The target is uL23, a protein of the large subunit of the bacterial ribosome. The site on it is a stretch of exposed β-strands bordered by helices and loops, where hydrophobic side chains lie among charged residues and open backbone groups.

Target sequence: MPSNRDIILQPVISEKSVRLKEQNKYVFKVDWNANSTEIGKSIEERFKTKVVKVNIIKMPGKKKSLGRYSGKTAHWKKAIVTLKKGEKIKELENI

The binder is a nanobody, which starts as: EVQLVESGGGLVQPGGSLRLSCAASGFIFIAYYMSWVRQAPGKGLEWVATIASLSPRTDYVDSVKGRFTISRDNAKKSLYLQMNSLRAEDTAVYYCAASLDYGARGPSEFDYRGQGTLVTVSS

Structure prediction before any mutation:
């Protein structure tokens, strides 16, 4: 889905992701089909910042019972985005 | 302290419009999917609409589709519900709610919920 699909879907908030902020690293759930270049550019545009590295981790779906059916949550892609020294994402710093 | 404060409710005639607002504080707003849920007199909580944080995805309960529009302003940490073509059955207390799961619909699935704002649709 080209023009109206955002590559960056949701920040990931966890105790580990809070600690990664000390290393200028931010964790996002991203579009499954996005590559590191697209992810980096999307973060730079959305948050007006400079990305130096993107690490991608593919996360499997988890089984979930839905009444008489057993289903699975969708697999998803995690990105750990490292910003240029001195850069921050202000929207993720207030808390 | 997490706060979700709804406003904009009131009395309106059938066919009228209202715009609800929700001001959020105390949590990382862009990390959360935001929803409106409502409780009509004598009824349980009904999910109305959900909006994603960083993508344009929205979903609505069928009974409001085409009449209600959910939106958010991440810079202002605010959630909105534009309600058009209001009907008597839309009378309810409307709550702003937040979850880390887009699929959250029931009351136990939301991490945070506000105090509500009353919408009365009556002639």
């Amino acid at each position: 889905m080209p023009s109206n699909r955002d590559i960056i879907l949701q920040p990931v908030i966890s105790e580990k992701s809070v600690r990664l902020k000390e290393q200028n690293k931010y964790v996002f759930k991203v579009d499954w089909n996005a590559n590191s270049t697209e992810i980096g550019k999307s973060i730079e545009e959305r948050f007006k910042t400079k990305v130096v590295k993107v690490n991608i981790i593919k996360m499997p779906g988890k089984k979930k019972s839905l009444g008489r059916y057993s289903g699975k949550t969708a697999h998803w892609k995690k990105a750990i985005v490292t910003l240029k020294k001195g850069e921050k994402i202000k929207e993720l710093e207030n808390i | 302290e997490v706060q979700l404060v709804e406003s904009g409710g009131g009395l309106v005639q059938p066919g009228g419009s209202l715009r609800l607002s929700c001001a959020a504080s105390g949590f990382i707003f862009i990390a959360y999917y935001m929803s409106w849920v409502r409780q009509a007199p004598g009824k349980g909580l009904e999910w109305v609409a959900t909006i994603a944080s960083l993508s344009p995805r929205t979903d609505y309960v069928d009974s409001v589709k085409g009449r209600f529009t959910i939106s958010r302003d991440n810079a202002k940490k605010s959630l909105y519900l534009q309600m058009n073509s209001l009907r008597a059955e839309d009378t309810a207390v409307y709550y702003c709610a937040a979850s880390l799961d887009y699929g959250a619909r029931g009351p136990s699935e939301f991490d945070y919920r506000g105090q509500g704002t009353l919408v009365t649709v009556s002639s």

Residues are numbered sequentially along each chain, not by an antibody scheme. At the outset, the binder's CDR1 lies against target Q10, P11, I13 and the area around L92. CDR2 sets L54 among target I8, L9, P11 and F28, and CDR3 makes a backbone hydrogen bond to target Q10.

Each design changes the running best and is compared with it. All structures and effects described here come from computation, and none from experiment.

## Design 1: A31→T

In CDR1, A31→T is predicted to be damaging. The alanine rests against target P11 and I13 while its backbone hydrogen-bonds to Q10. With threonine, the binder cannot be placed reliably on the target, perhaps because a branched side chain does not fit so close to that bond.

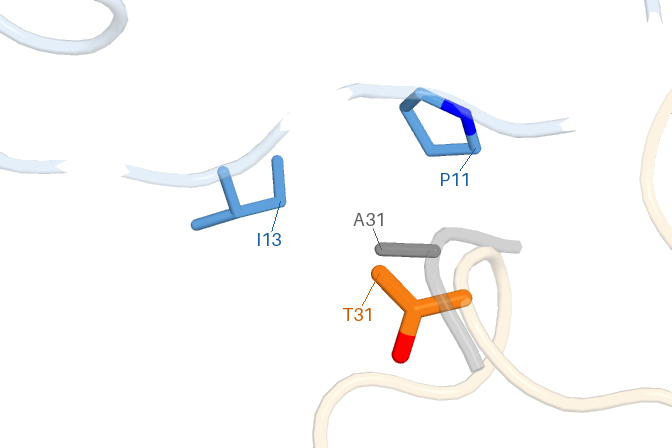
Binder A31→T near target P11 and I13, with the old side chain in gray, the new one in orange and target residues in blue. These views use one predicted model apiece and draw its polar contacts as dashes; the text counts only contacts that most of the models share.

## Design 2: I30→L/Y33→A

The predicted effect of I30→L/Y33→A, both in CDR1, is strongly positive, and this becomes the running best. I30 touches target P11, F47, E91 and L92, whereas L30 keeps only P11. A33 gives up the tyrosine's hydrogen bond to target Q10 and hardly reaches that residue.

The binder also shifts. Some contacts go, including binder I28 with target L92, but in CDR2, A52 now rests on target L9 and S53 hydrogen-bonds to its backbone. The gain plausibly comes from this closer pairing with the strand, though this design cannot separate the two changes.

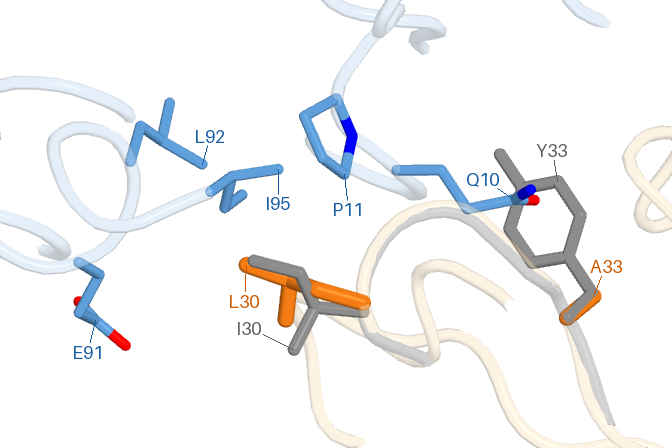
Binder I30→L/Y33→A near target Q10, P11, E91 and L92, with the old binder laid onto the new pose.

## Design 3: L30→I

L30→I restores the original CDR1 isoleucine while keeping A33, and is predicted to be severely damaging. Leucine sits on target P11, but isoleucine only grazes P11, E91 and L92. The pose moves: binder R57 gains a backbone hydrogen bond to target D6, while CDR3 loses contacts with target A74 and W76. Leucine therefore matters alongside A33, possibly because it branches farther from the backbone.

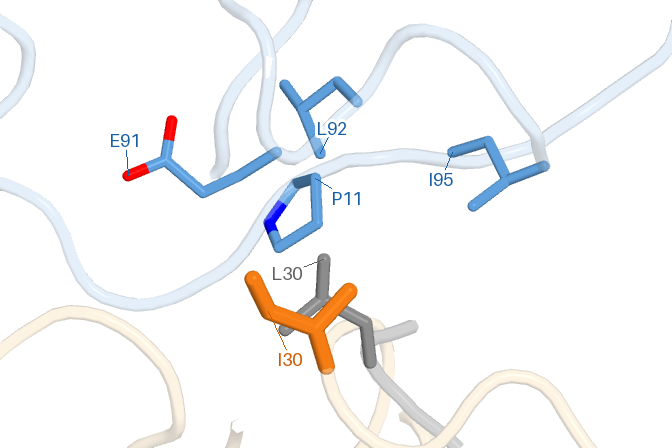
Binder L30→I beside target P11, E91, L92 and I95.

## Design 4: L100→Q

For L100→Q in CDR3, the predicted effect is strongly negative. L100 hydrogen-bonds through its backbone to target Q10 and K29, and the glutamine variant has no trustworthy pose. Glutamine has the same backbone groups, so these contacts do not explain the loss.

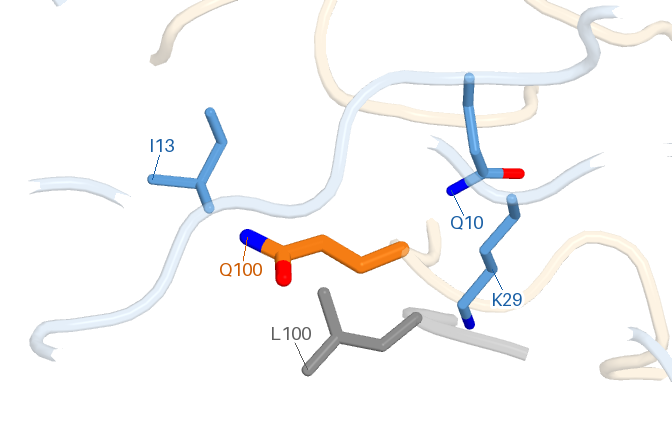
Binder L100→Q with target Q10, I13 and K29.

## Design 5: G106→D

Farther along CDR3, G106→D is predicted to be damaging. Glycine just brushes target Y69, and aspartate finds no lasting partner. Binder D101 also loses target W76, and binder Y102 loses target A74. Glycine allows unusual backbone angles, so replacing it may reshape the loop.

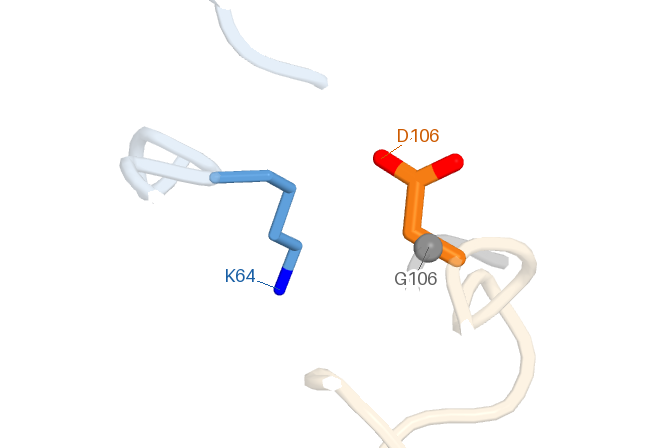
Binder G106→D near target K64.

## Design 6: R57→F

The CDR2 change R57→F has a large negative predicted effect. Arginine lies along target D6 and L9 and forms a salt bridge with target D31. Phenylalanine yields no dependable pose. Its ring could suit a leucine, but it offers nothing to two aspartates, which suggests that the positive charge matters.

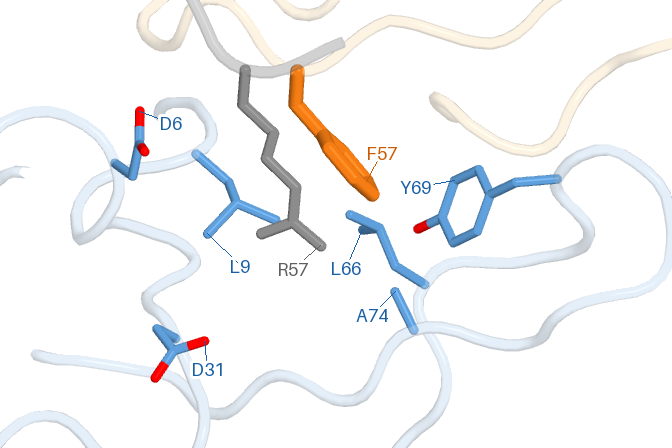
Binder R57→F with target residues including D6, L9 and D31.

## Design 7: A31→V

Back in CDR1, A31→V is predicted to be highly damaging. In the running best, alanine touches target I13 and keeps its backbone bond to Q10. With valine, no convincing complex emerges. Valine and threonine both branch at the β-carbon, so shape is a likelier problem than polarity.

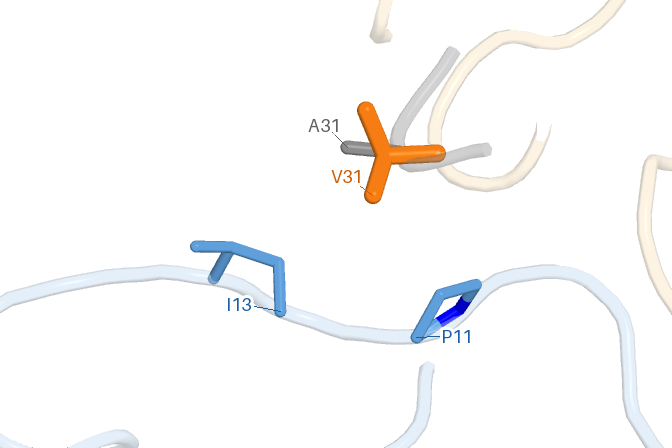
Binder A31→V next to target P11 and I13.

## Design 8: P56→G/L100→D

Combining CDR2 and CDR3 changes, P56→G/L100→D has a negative predicted effect. Proline leans on target R5, while glycine only skims D6. D100 keeps the backbone bonds to target Q10 and K29 and adds a salt bridge with K29.

Elsewhere, binder A31 and D101 lose their hydrogen bonds to target Q10 and W76, and binder R57 leaves target L9. The new charge pair apparently cannot cover those losses, though neither change can be blamed alone.

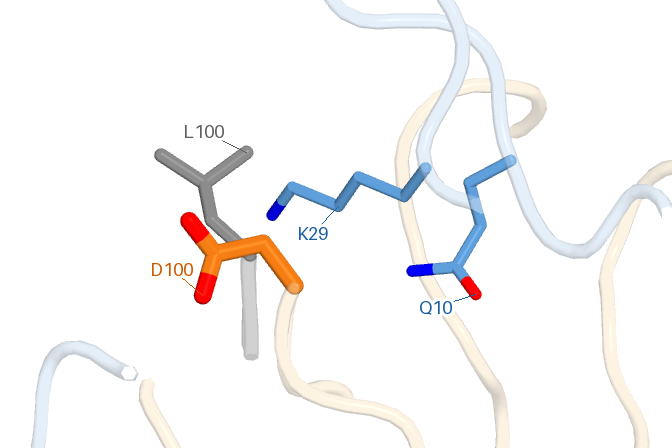
Binder L100→D with target Q10 and K29.

## Design 9: Y102→L

Y102→L in CDR3 is predicted to be damaging. Tyrosine contacts target A74, whereas leucine settles on L9 and Q10. In CDR2, P56 gains target D6 and R57 loses it, while S53 and S55 lose hydrogen bonds to the backbone of target L9 and I8. The new hydrophobic contact seems to come at the expense of CDR2's hold on the strand.

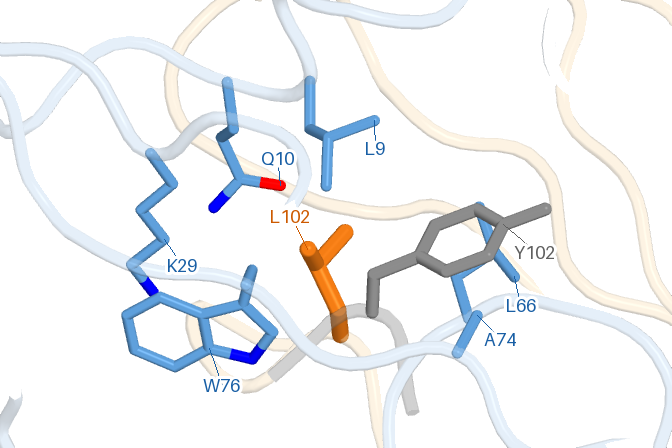
Binder Y102→L among target residues including L9, Q10 and A74.

## Design 10: P56→Y/D101→W

P56→Y/D101→W puts an aromatic residue into both CDR2 and CDR3, and the predicted effect is negative. Y56 meets target R5 as proline does. W101 rests on target T73 and A74, giving up aspartate's hydrogen bond and packing with W76. The binder shifts and its Y102 leaves target A74. Added bulk at either position could be responsible.

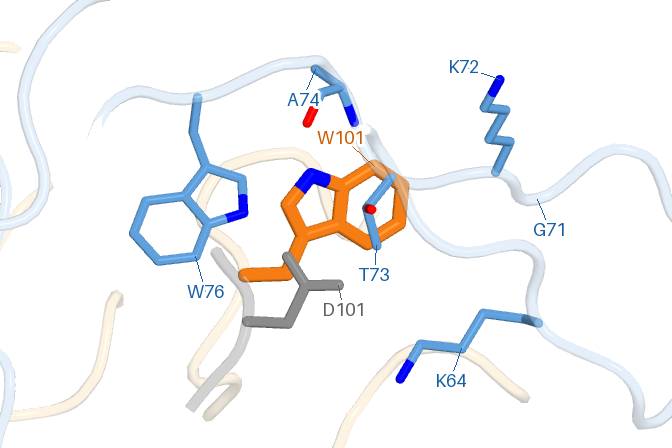
Binder D101→W near target residues including T73, A74 and W76.

## Design 11: Y32→H/P56→L

Y32→H/P56→L, spanning CDR1 and CDR2, is predicted to be very damaging. Tyrosine and histidine alike scarcely reach target Q10. Leucine trades proline's contact with target R5 for a glancing one with D6, and binder R57 and Y102 lose target D6 and A74. Proline's rigidity may help shape CDR2, but its role is not isolated here.

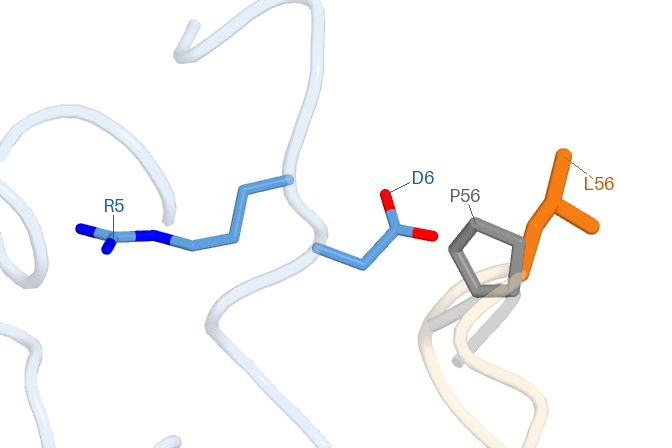
Binder P56→L beside target R5 and D6.

## Design 12: Y32→F

Removing one CDR1 hydroxyl with Y32→F has a negative predicted effect. Both rings make only marginal contact with target Q10, and binder Y102 again loses target A74. The local contacts leave the outcome unexplained.

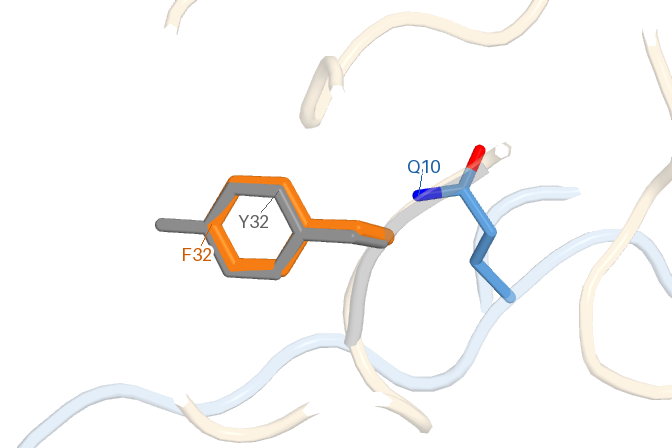
Binder Y32→F near target Q10.

## Design 13: A31→H/E109→V

A31→H/E109→V, in CDR1 and CDR3, is predicted to be damaging. Histidine reaches beyond target I13 to P11 and L92, replacing alanine's bond to Q10 with one to the L92 backbone. E109 has no stable partner, and valine merely brushes target K64.

The pose shifts, bringing CDR1 against target E91, E93 and N94. Meanwhile, binder S55 and L100 lose hydrogen bonds to target I8 and K29, and binder R57 leaves target D6. Contacts at the rim appear to be a poor exchange for those at the centre.

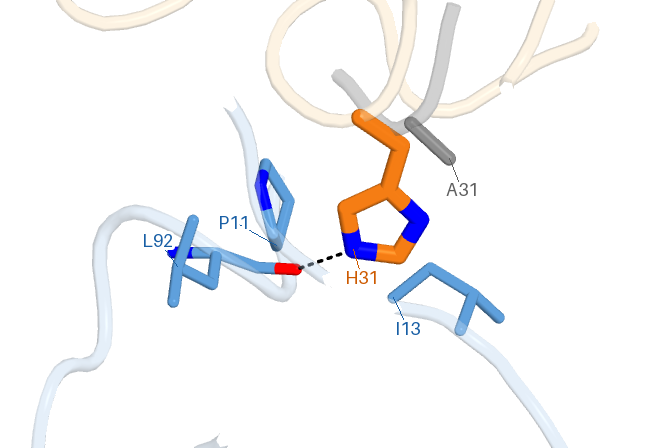
Binder A31→H with target P11, I13 and L92.

## Design 14: L54→F

The predicted effect of L54→F in CDR2 is sharply negative. Leucine nestles among target I8, L9, Q10, P11, F28 and F47, with backbone hydrogen bonds to L9 and R46. The phenylalanine variant has no reliable placement. The pocket is hydrophobic, but probably too tight for a rigid ring.

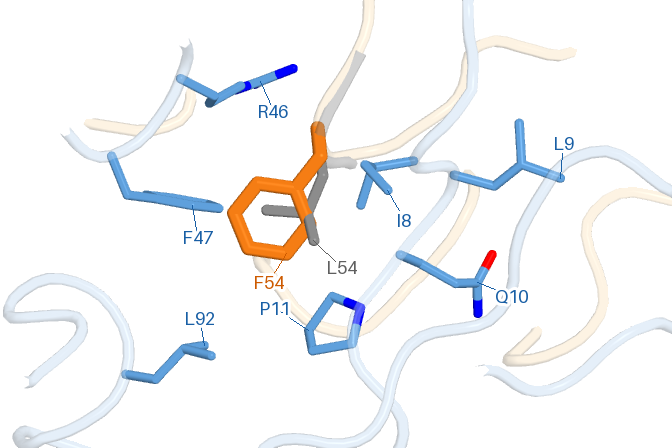
Binder L54→F among target residues including I8, L9, P11, R46 and F47.

## Design 15: E109→D

Shortening a CDR3 side chain with E109→D is predicted to be tolerated, with essentially no change. Glutamate makes no consistent target contact, and aspartate only grazes target K64. That fits a conservative swap at a loosely engaged position, and the running best keeps E109.

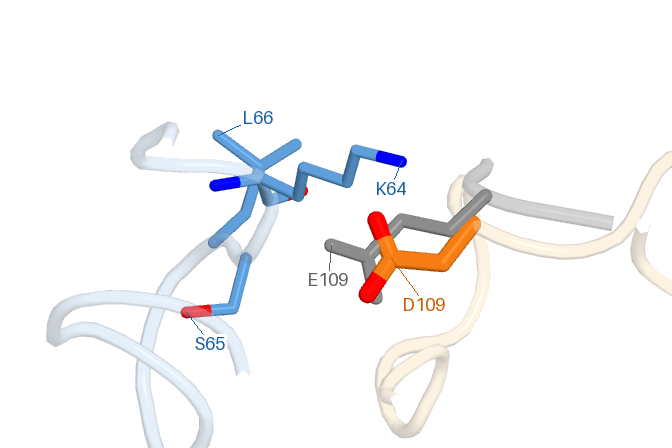
Binder E109→D near target K64, S65 and L66.

## Design 16: D101→N

D101→N in CDR3 is predicted to be advantageous and joins the running best. Aspartate lies against target W76 and hydrogen-bonds to it, while asparagine bonds to the backbone of target A74. Its amide can donate a hydrogen bond, which a charged carboxylate cannot, and this may suit the exposed loop backbone. Binder Y102 loses target A74 here too, so that contact appears dispensable.

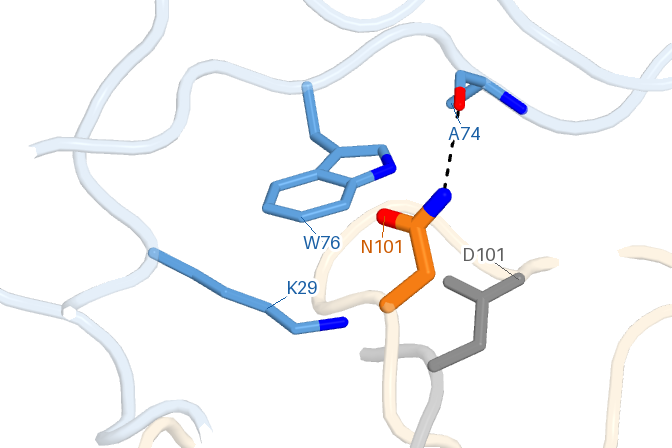
Binder D101→N with target K29, A74 and W76.

## Design 17: Y102→R

At the next CDR3 position, Y102→R is predicted to be severely damaging. In the running best, tyrosine now lies on target L9. Arginine leaves the binder without a credible pose, perhaps because it brings a charge to a hydrophobic spot that binder R57 already touches.

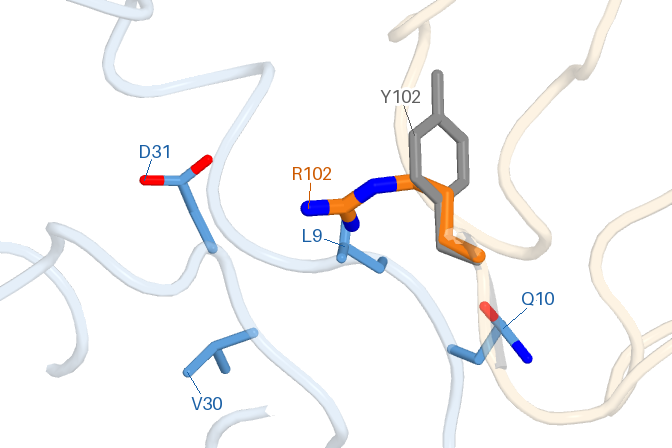
Binder Y102→R laid onto the earlier design's pose, near target L9, Q10, V30 and D31.

## Design 18: S108→W

With S108→W in CDR3, the predicted effect is strongly positive, and the change is carried forward. Serine hardly reaches target K64. Tryptophan spreads across target K64, S65, Y69, S70 and G71 and hydrogen-bonds to the K72 backbone. Its broad ring probably suits a surface of small residues and exposed backbone, and the indole NH can act as a donor.

The rest of CDR3 engages too. Binder N101 meets target W76, binder P107 meets target Y69, and binder Y102 gains a backbone bond to target Q10.

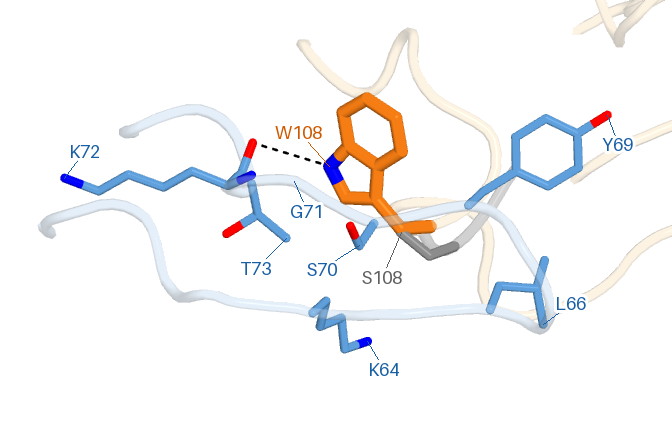
Binder S108→W with target residues including K64, Y69, S70, G71 and K72.

## Design 19: W108→E

At the same position, W108→E is predicted to be highly damaging. Of tryptophan's partners, glutamate retains only target K64, and binder D111 loses its salt bridge to that lysine. Covering this surface seems to matter more than adding a complementary charge.

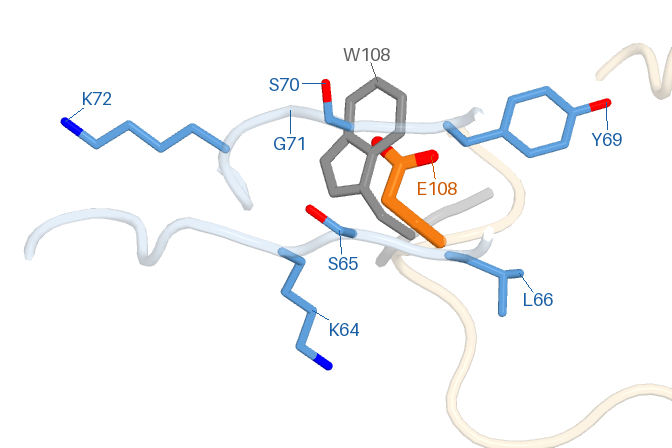
Binder W108→E near target residues including K64, S65, Y69 and K72.

## The overall best

Design 18 is the overall best. It carries I30→L/Y33→A/D101→N/S108→W, and its confidently modelled interface is predicted to be far better than the starting one.

Its sequence: EVQLVESGGGLVQPGGSLRLSCAASGFIFLAYAMSWVRQAPGKGLEWVATIASLSPRTDYVDSVKGRFTISRDNAKKSLYLQMNSLRAEDTAVYYCAASLNYGARGPWEFDYRGQGTLVTVSS

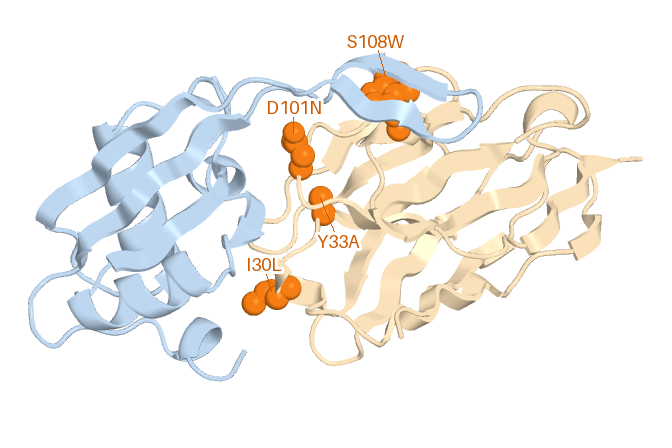
The whole final complex, with the target in pale blue, the binder in pale orange and side chains that differ from the start as orange spheres.

## What this target wants

The predictions favor a binder that holds target I8 through P11 with backbone hydrogen bonds, made by binder positions 31, 53 to 55, 100 and 102. Around these, they favor leucine at 54 for the hydrophobic pocket, arginine at 57 for target D31, a small alanine at 31, and leucine at 30 in the company of alanine at 33.

In CDR3, the preferred residues are leucine at 100, a neutral amide at 101 for the backbone of target A74, tyrosine at 102 against target L9, and tryptophan at 108 across the target's K64 to K72 stretch. Binder D111 supplies the charge partner for target K64. The predictions also favor keeping binder Y32 and G106 despite their sparse contacts, and perhaps P56, which is only ever changed in pairs. Position 109 accepts either acidic residue where tested.

The changes to avoid, by these predictions, are β-branching at binder 30 or 31, phenylalanine at 54 or 57, glutamine at 100, arginine at 102 and an acid at 106 or 108. New contacts that come at the cost of the central strand's hydrogen bonds are consistently disfavored.